User: The target is an HPt domain-containing protein from Imperialibacter.

Target sequence: MNFENLDSLYRSSPGAYKQLLEFMYQEFEKAQSKITSSIEKGDSTAFSHLKHKIFSTLNTLEYVELMDALTQVTSFYEGDKSVSAKELTFRVSDLFQHLFHRLDDKIAELDELKVM

Starting minibinder: MDLERAEEFARILKEALEENGRPVPAAAIDGLKDPKKTWPEKRRVLLEGLGLSEREAKRSLAMMRFAIDPD

Backbone model:
Amino acid sequence: MNFENLDSLYRSSPGAYKQLLEFMYQEFEKAQSKITSSIEKGDSTAFSHLKHKIFSTLNTLEYVELMDALTQVTSFYEGDKSVSAKELTFRVSDLFQHLFHRLDDKIAELDELKVM
Amino acid sequence: MDLERAEEFARILKEALEENGRPVPAAAIDGLKDPKKTWPEKRRVLLEGLGLSEREAKRSLAMMRFAIDPD
Repeated sequence: MNFENLDSLYRSSPGAYKQLLEFMYQEFEKAQSKITSSIEKGDSTAFSHLKHKIFSTLNTLEYVELMDALTQVTSFYEGDKSVSAKELTFRVSDLFQHLFHRLDDKIAELDELKVM
Repeated sequence: MDLERAEEFARILKEALEENGRPVPAAAIDGLKDPKKTWPEKRRVLLEGLGLSEREAKRSLAMMRFAIDPD
């Protein structure tokens, strides 16, 4: 996971960049809650829709590990029970926590630049 | 479409472009916020109205869809 693709448009605009990252944080927080609920309830239709909503943005962040974990949930619903739903839920949740830490760190970095 | 989220993203993009000295026609911003425009039409607004590169437009459109597509 990296910010190189967002940097290309927003690097020279730290105020707008911070606002974008805060916007993303809020949307990913909502997505995590809904994704986790859909896995726990076994609602594969809801899960597929939520995965589709976030996948292009995860690709922009090059967050391959979370993209792979979400794909493993899809495989689980398609019959690949090699990893339990509980294990998949923990892994997805853990990867979202890492995402939030990375977003917070980037926001703090931009705040230091803005305050200069 | 969540109109508040669309307006928020459009404002963020407008500020980013203005801080880089890039032109931001009001009609282009209005086009991004227009709930009657399809996603291909909004892509055209990003490319032609705001002068974004193909890569910039693809990423901006992905963010808009993430935030404002219905669940």

Advisor: Every structure discussed here is a computed model of the binder with its target, and every binding outcome is a prediction rather than a measurement.

User: What does the binder mutation E19A do?

Advisor: E19, in helix 1, lies against target S13 and hydrogen bonds to it. The mutant is strongly favored by the calculation and becomes the template, the design on which further mutations are made. Alanine rests against target S12 and S13, while binder I12 reaches target Y10 and binder N20 hydrogen bonds to the backbone of target L9. A small side chain probably lets the helix settle closer to this target loop.

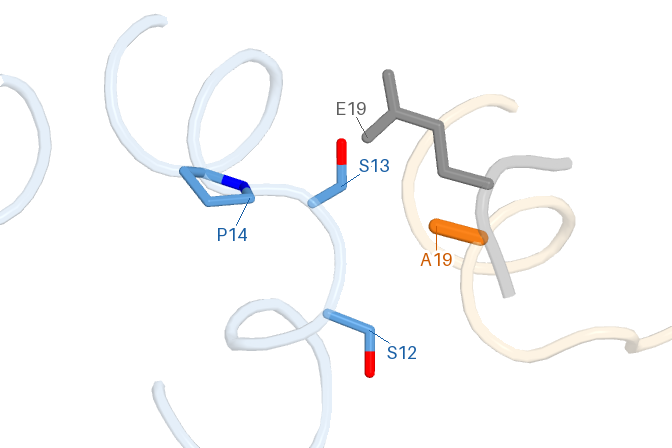
E19A beside target S12, S13 and P14, with the old side chain gray, the new one orange and target residues blue. Only one of the repeated predictions is pictured each time, with dashes for its possible hydrogen bonds; the description keeps to bonds found in a majority of the models.

User: What about A19I together with E56D?

Advisor: A19 sits against target S12 and S13, and E56, in helix 4, grazes target L9. This pair comes out far behind in the prediction. The modeling finds no reliable placement for the binder, so there are no new contacts to interpret. Isoleucine may crowd the loop, but its effect cannot be separated from that of E56D.

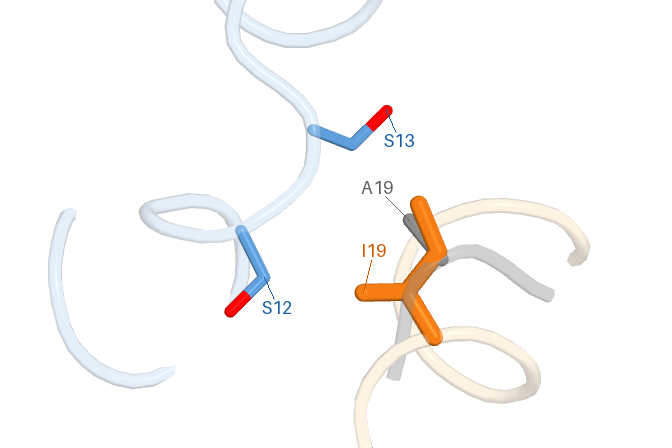
A19I near target S12 and S13.

User: How do E8I and M63Y fare together?

Advisor: E8, in helix 1, touches target F23, while M63, in helix 4, meets target L20, M24 and T57. The calculation disfavors the combination. I8 still touches F23, and Y63 contacts target L20, F23 and M24, hydrogen bonding to the backbones of L20 and M24. Binder F9 loses its contact with F23. A rigid ring may fit this greasy patch poorly, though either mutation could be responsible.

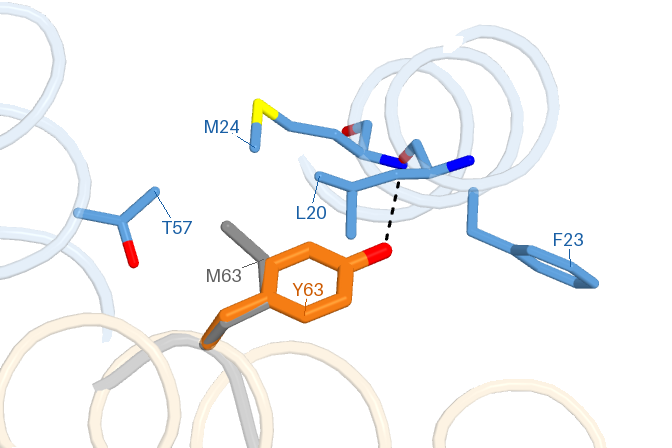
M63Y among target L20, F23, M24 and T57.

User: And D71V, at the binder's C-terminus?

Advisor: D71 forms salt bridges with target K34 and K53. Valine is expected to hurt, so aspartate stays. V71 leans on target L50 instead, and binder D69 takes up a salt bridge with K53. These gains apparently do not make up for removing an acid near the target's lysines.

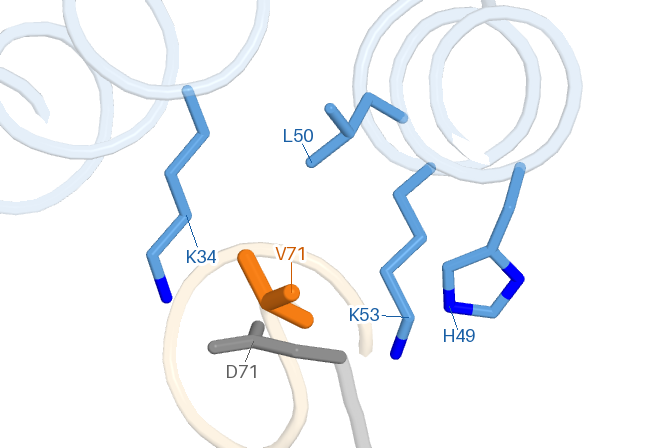
D71V with target K34, H49, L50 and K53.

User: What happens with A67L?

Advisor: A67, in helix 4, touches target F23 and E27. Leucine comes out far ahead in the prediction and joins E19A in the template. It keeps both contacts and also reaches target M24, which suggests that it fills hydrophobic space that alanine leaves empty.

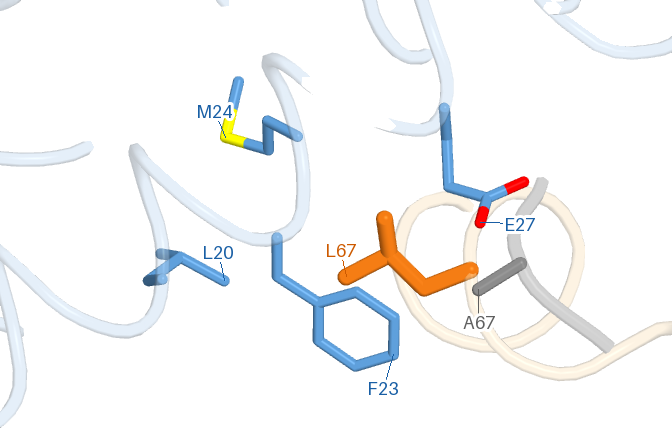
A67L facing target L20, F23, M24 and E27.

User: Suppose L13V is combined with R59P.

Advisor: L13, in helix 1, only brushes target L9 and Y10. R59, in helix 4, contacts target N5 and T60, with a hydrogen bond to N5. The mutant is heavily disfavored. V13 skims Y10 and P59 meets target L6 and T60, but binder F9, M63 and F66 lose their contacts with target L20, T57 and F28, respectively. Proline lacks the backbone NH that a helix relies on and may distort helix 4, although L13V could contribute too.

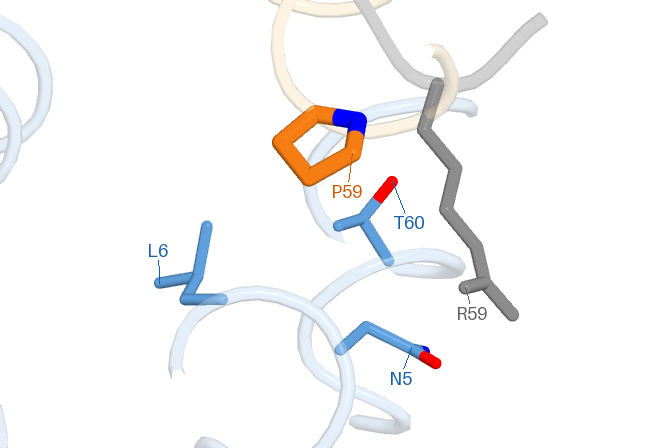
R59P beside target N5, L6 and T60.

User: What does the charge reversal E15K do?

Advisor: E15, in helix 1, has only glancing contact with target S13, A16 and Q19. The prediction is essentially unchanged, and the template keeps E15. Lysine lies against target A16 and hydrogen bonds to Q19, but these contacts may be too exposed to water to add much.

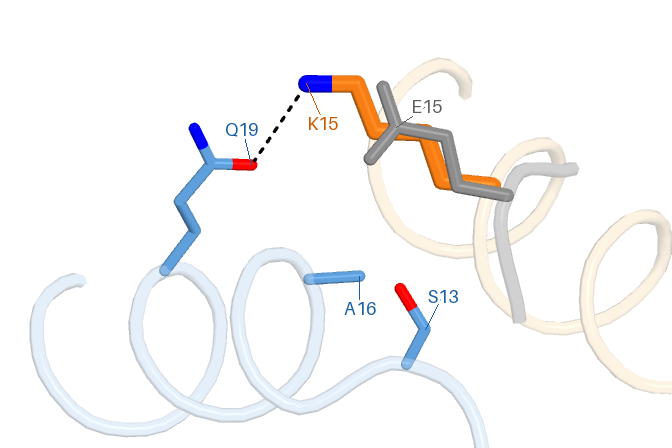
E15K near target S13, A16 and Q19.

User: How about R59S?

Advisor: R59 lies along target N5 and T60 and hydrogen bonds to N5. Serine comes out about level and is not carried forward. It hardly reaches either residue, but binder R55 now hydrogen bonds to N5, which may compensate. The long arginine at position 59 appears dispensable.

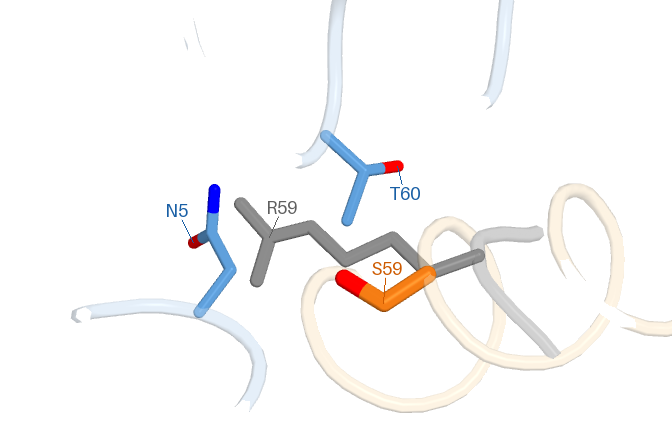
R59S with target N5 and T60.

User: What is predicted for L13P?

Advisor: L13 makes just marginal contact with target L9 and Y10. Proline is expected to hurt badly, and no trustworthy model of the complex emerges. With so little direct contact to lose, the likelier cause is disruption of helix 1 or of the binder's own fold.

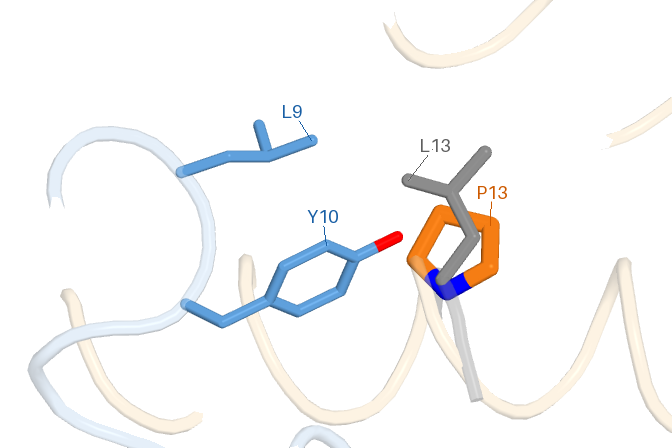
L13P near target L9 and Y10.

User: And A16I in the binder?

Advisor: Binder A16, in helix 1, rests on target Y10. The mutant falls far behind the template. Isoleucine touches target L9, Y10, S13 and A16, yet its neighbors pull away: binder I12 loses Y10, binder A19 loses S13, and binder N20 loses its hydrogen bond to the L9 backbone. The larger side chain seems to act as a wedge, gaining contacts at the expense of the surrounding fit.

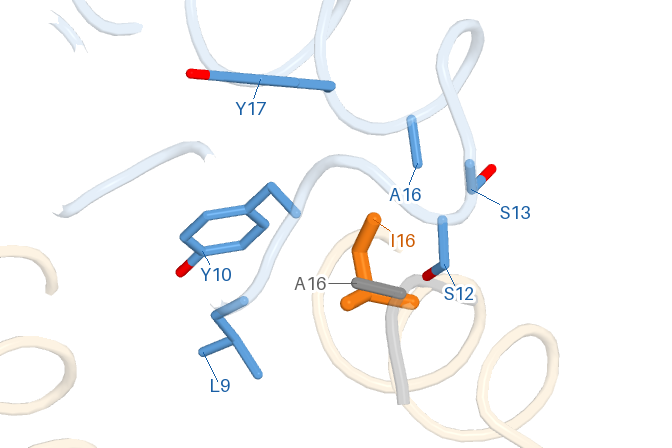
Binder A16I among target L9, Y10, S13 and A16.

User: What comes of R11A?

Advisor: R11, in helix 1, just grazes target Q19. The calculation is about indifferent to this mutation, so R11 remains. Alanine makes no consistent contact with the target, as one might expect at a peripheral position.

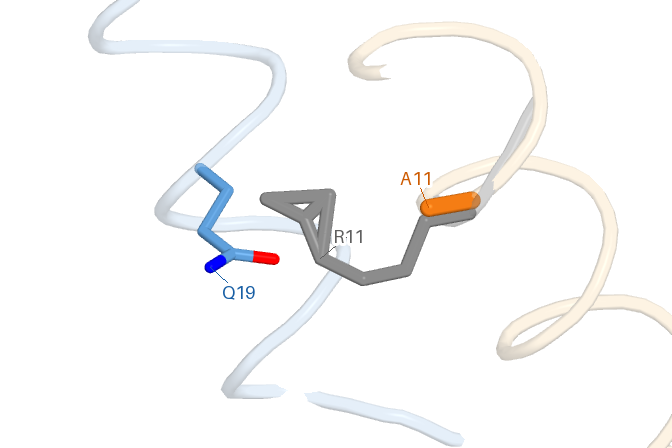
R11A beside target Q19.

User: How does F66Y compare?

Advisor: F66, in helix 4, nestles among target E27, F28, I54 and T57. Tyrosine is disfavored by the calculation. It retains those contacts, adds target K53 and hydrogen bonds to the E27 backbone, while binder M63 loses target L20. Placing a hydroxyl in this largely nonpolar pocket may cost more than the hydrogen bond returns.

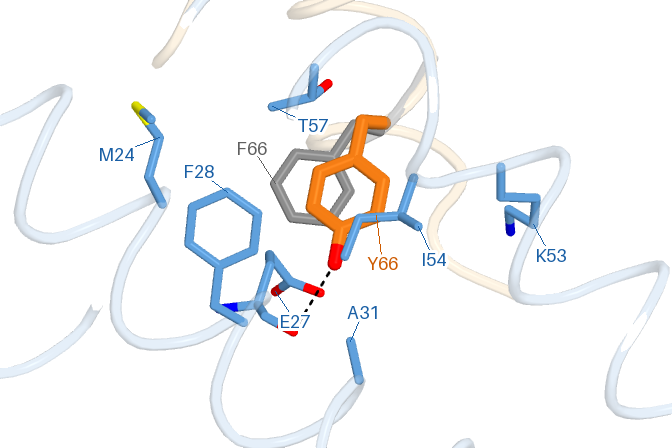
F66Y among target E27, F28, K53, I54 and T57.

User: What about L67Y?

Advisor: L67 fits against target F23, M24 and E27. Tyrosine comes out far behind, so leucine stays. Y67 holds on to F23 alone, while binder E8 loses F23 and binder M63 loses target T57. Taken with the alanine comparison, this suggests a space that suits a medium aliphatic side chain and is too tight for tyrosine.

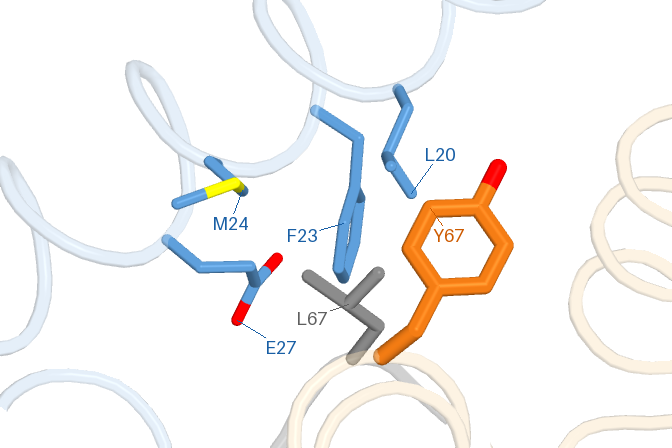
L67Y facing target L20, F23, M24 and E27.

User: And D71E?

Advisor: In the current template, D71 makes a backbone hydrogen bond with target K53. Glutamate makes no real difference to the prediction and is not adopted. It forms a salt bridge with target K34 and a backbone hydrogen bond with target H49. Either acid seems acceptable here, and the shifting contacts suggest a flexible tail.

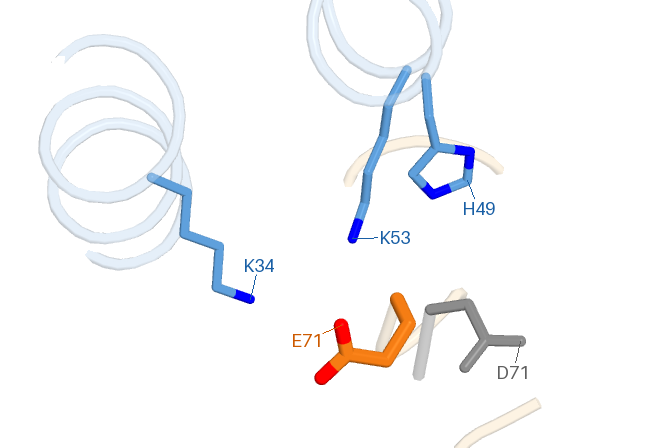
D71E with target K34, H49 and K53.

User: What happens when R59T and M63L are combined?

Advisor: R59 contacts target N5 and T60, and M63 contacts target L20, M24 and T57. The pair is expected to help, and both mutations enter the template. T59 sits against target L9 and T60, while L63 keeps L20 and M24 and trades T57 for target L6. Binder R55 picks up the hydrogen bond to N5, and binder E56 settles onto L9. Helix 4 may fit more snugly against the target's N-terminal helix, but neither mutation can be credited alone.

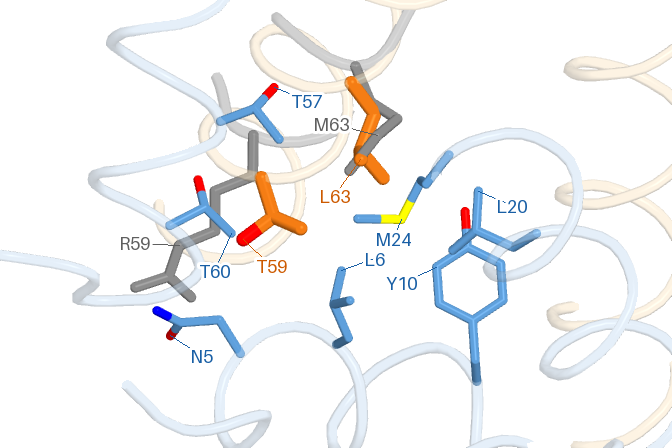
R59T and M63L with target N5, L6, L20, M24, T57 and T60.

User: How does R5K fare?

Advisor: R5, in helix 1, lies on target F23 and forms a salt bridge with target E27, close to the target's positively charged K30 and K53. The result is roughly a tie, and R5 is retained. Lysine preserves both the F23 contact and the salt bridge, and is still near K30, so either long basic side chain appears to serve.

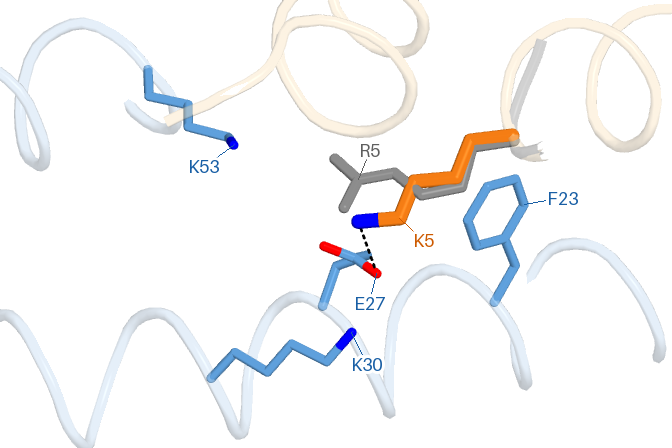
R5K beside target F23, E27, K30 and K53.

User: What about R55E with L67A?

Advisor: R55, in helix 4, hydrogen bonds to target N5, and L67 touches target F23, M24 and E27. The calculation strongly disfavors this mutant. E55 has no lasting target contact, and A67 reaches only F23. Binder F9 also loses target L20, and binder L63 loses target L6. The earlier A67L result makes the missing leucine a likely cause, while the share due to R55E is unknown.

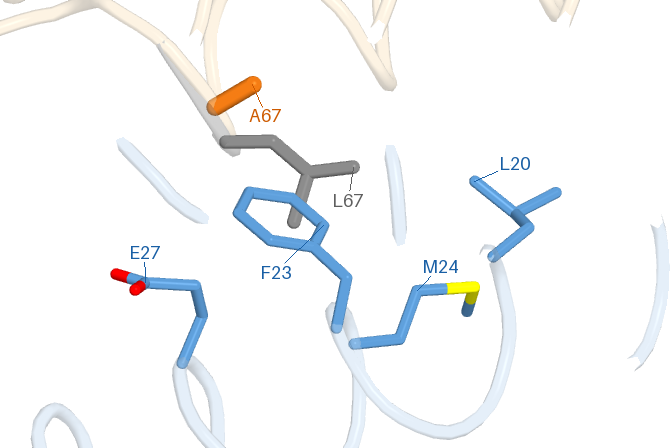
L67A facing target L20, F23, M24 and E27.

User: And E56S paired with F66Y?

Advisor: E56 rests on target L9, and F66 occupies the pocket of target E27, F28, I54 and T57. Together the mutations come out behind in the prediction. S56 only skims target S8 and L9, and Y66 again adds target K53 and a hydrogen bond to the E27 backbone. Since F66Y is also disfavored alone, this says little about serine at position 56.

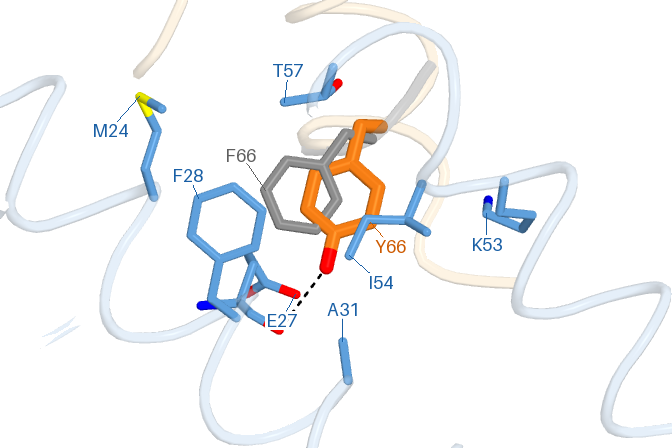
F66Y, from the pairing with E56S, among target E27, F28, K53, I54 and T57.

User: What do N20G and F66L do together?

Advisor: N20, in helix 1, touches target S12, and F66 contacts target E27, F28, I54 and T57. The mutant is predicted to be on a par with the template, which stays as it is. G20 scarcely reaches S12. L66 keeps the pocket contacts, adding target M24 and a backbone hydrogen bond with target K53. Leucine seems able to stand in for the ring, although the two mutations could have offsetting effects.

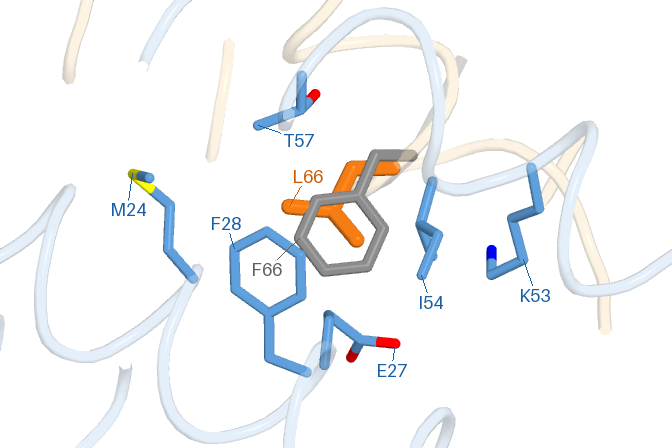
F66L among target M24, E27, F28, K53, I54 and T57.

User: Which design ranks highest overall?

Advisor: The template carrying E19A, R59T, M63L and A67L does. It comes out far ahead of the starting design in the prediction, and its interface is modeled with confidence.

Its sequence is: MDLERAEEFARILKEALEANGRPVPAAAIDGLKDPKKTWPEKRRVLLEGLGLSEREAKTSLALMRFLIDPD

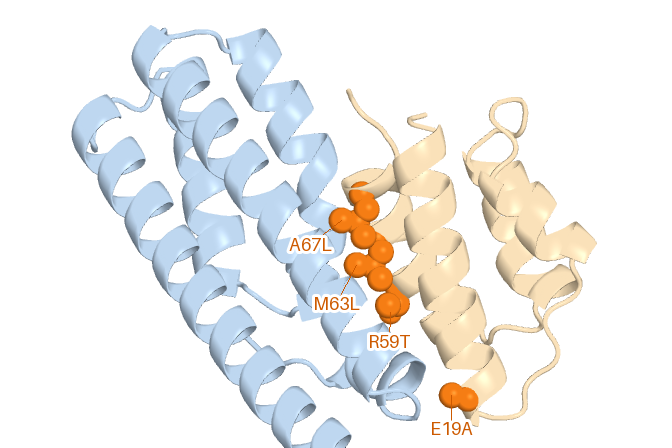
The whole complex, with the target pale blue, the binder pale orange and the side chains changed by E19A, R59T, M63L and A67L as orange spheres.

User: So what does this target want from a binder?

Advisor: The predictions favor two helices presenting closely fitted nonpolar side chains. On binder helix 4, L63 covers target L6, L20 and M24, F66 sits among target E27, F28, I54 and T57, and L67 meets target F23, M24 and E27. Leucine at 67 is strongly preferred to both alanine and tyrosine, whereas L63 is supported only together with T59. Position 66 favors phenylalanine over tyrosine and may accept leucine.

On binder helix 1, F9 and I12 cover target L20, with I12 extending to target Y10, A16 and Q19. Alanine is favored at binder positions 16 and 19, where the helix approaches target Y10 and the loop holding S12 and S13. Around this core, the models suit a basic residue at binder position 5, opposite target E27, and an acid at 71, near target K34 and K53. Binder positions 11, 15 and 59 tolerate some change.

The predictions argue against bulk at binder position 16, tyrosine at 66 or 67, valine at 71 and proline at 13. Isoleucine at 19, proline at 59 and tyrosine at 63 are also suspect, though each appears only alongside another mutation. An added contact or hydrogen bond is not expected to help if it spoils the fit of the residues around it.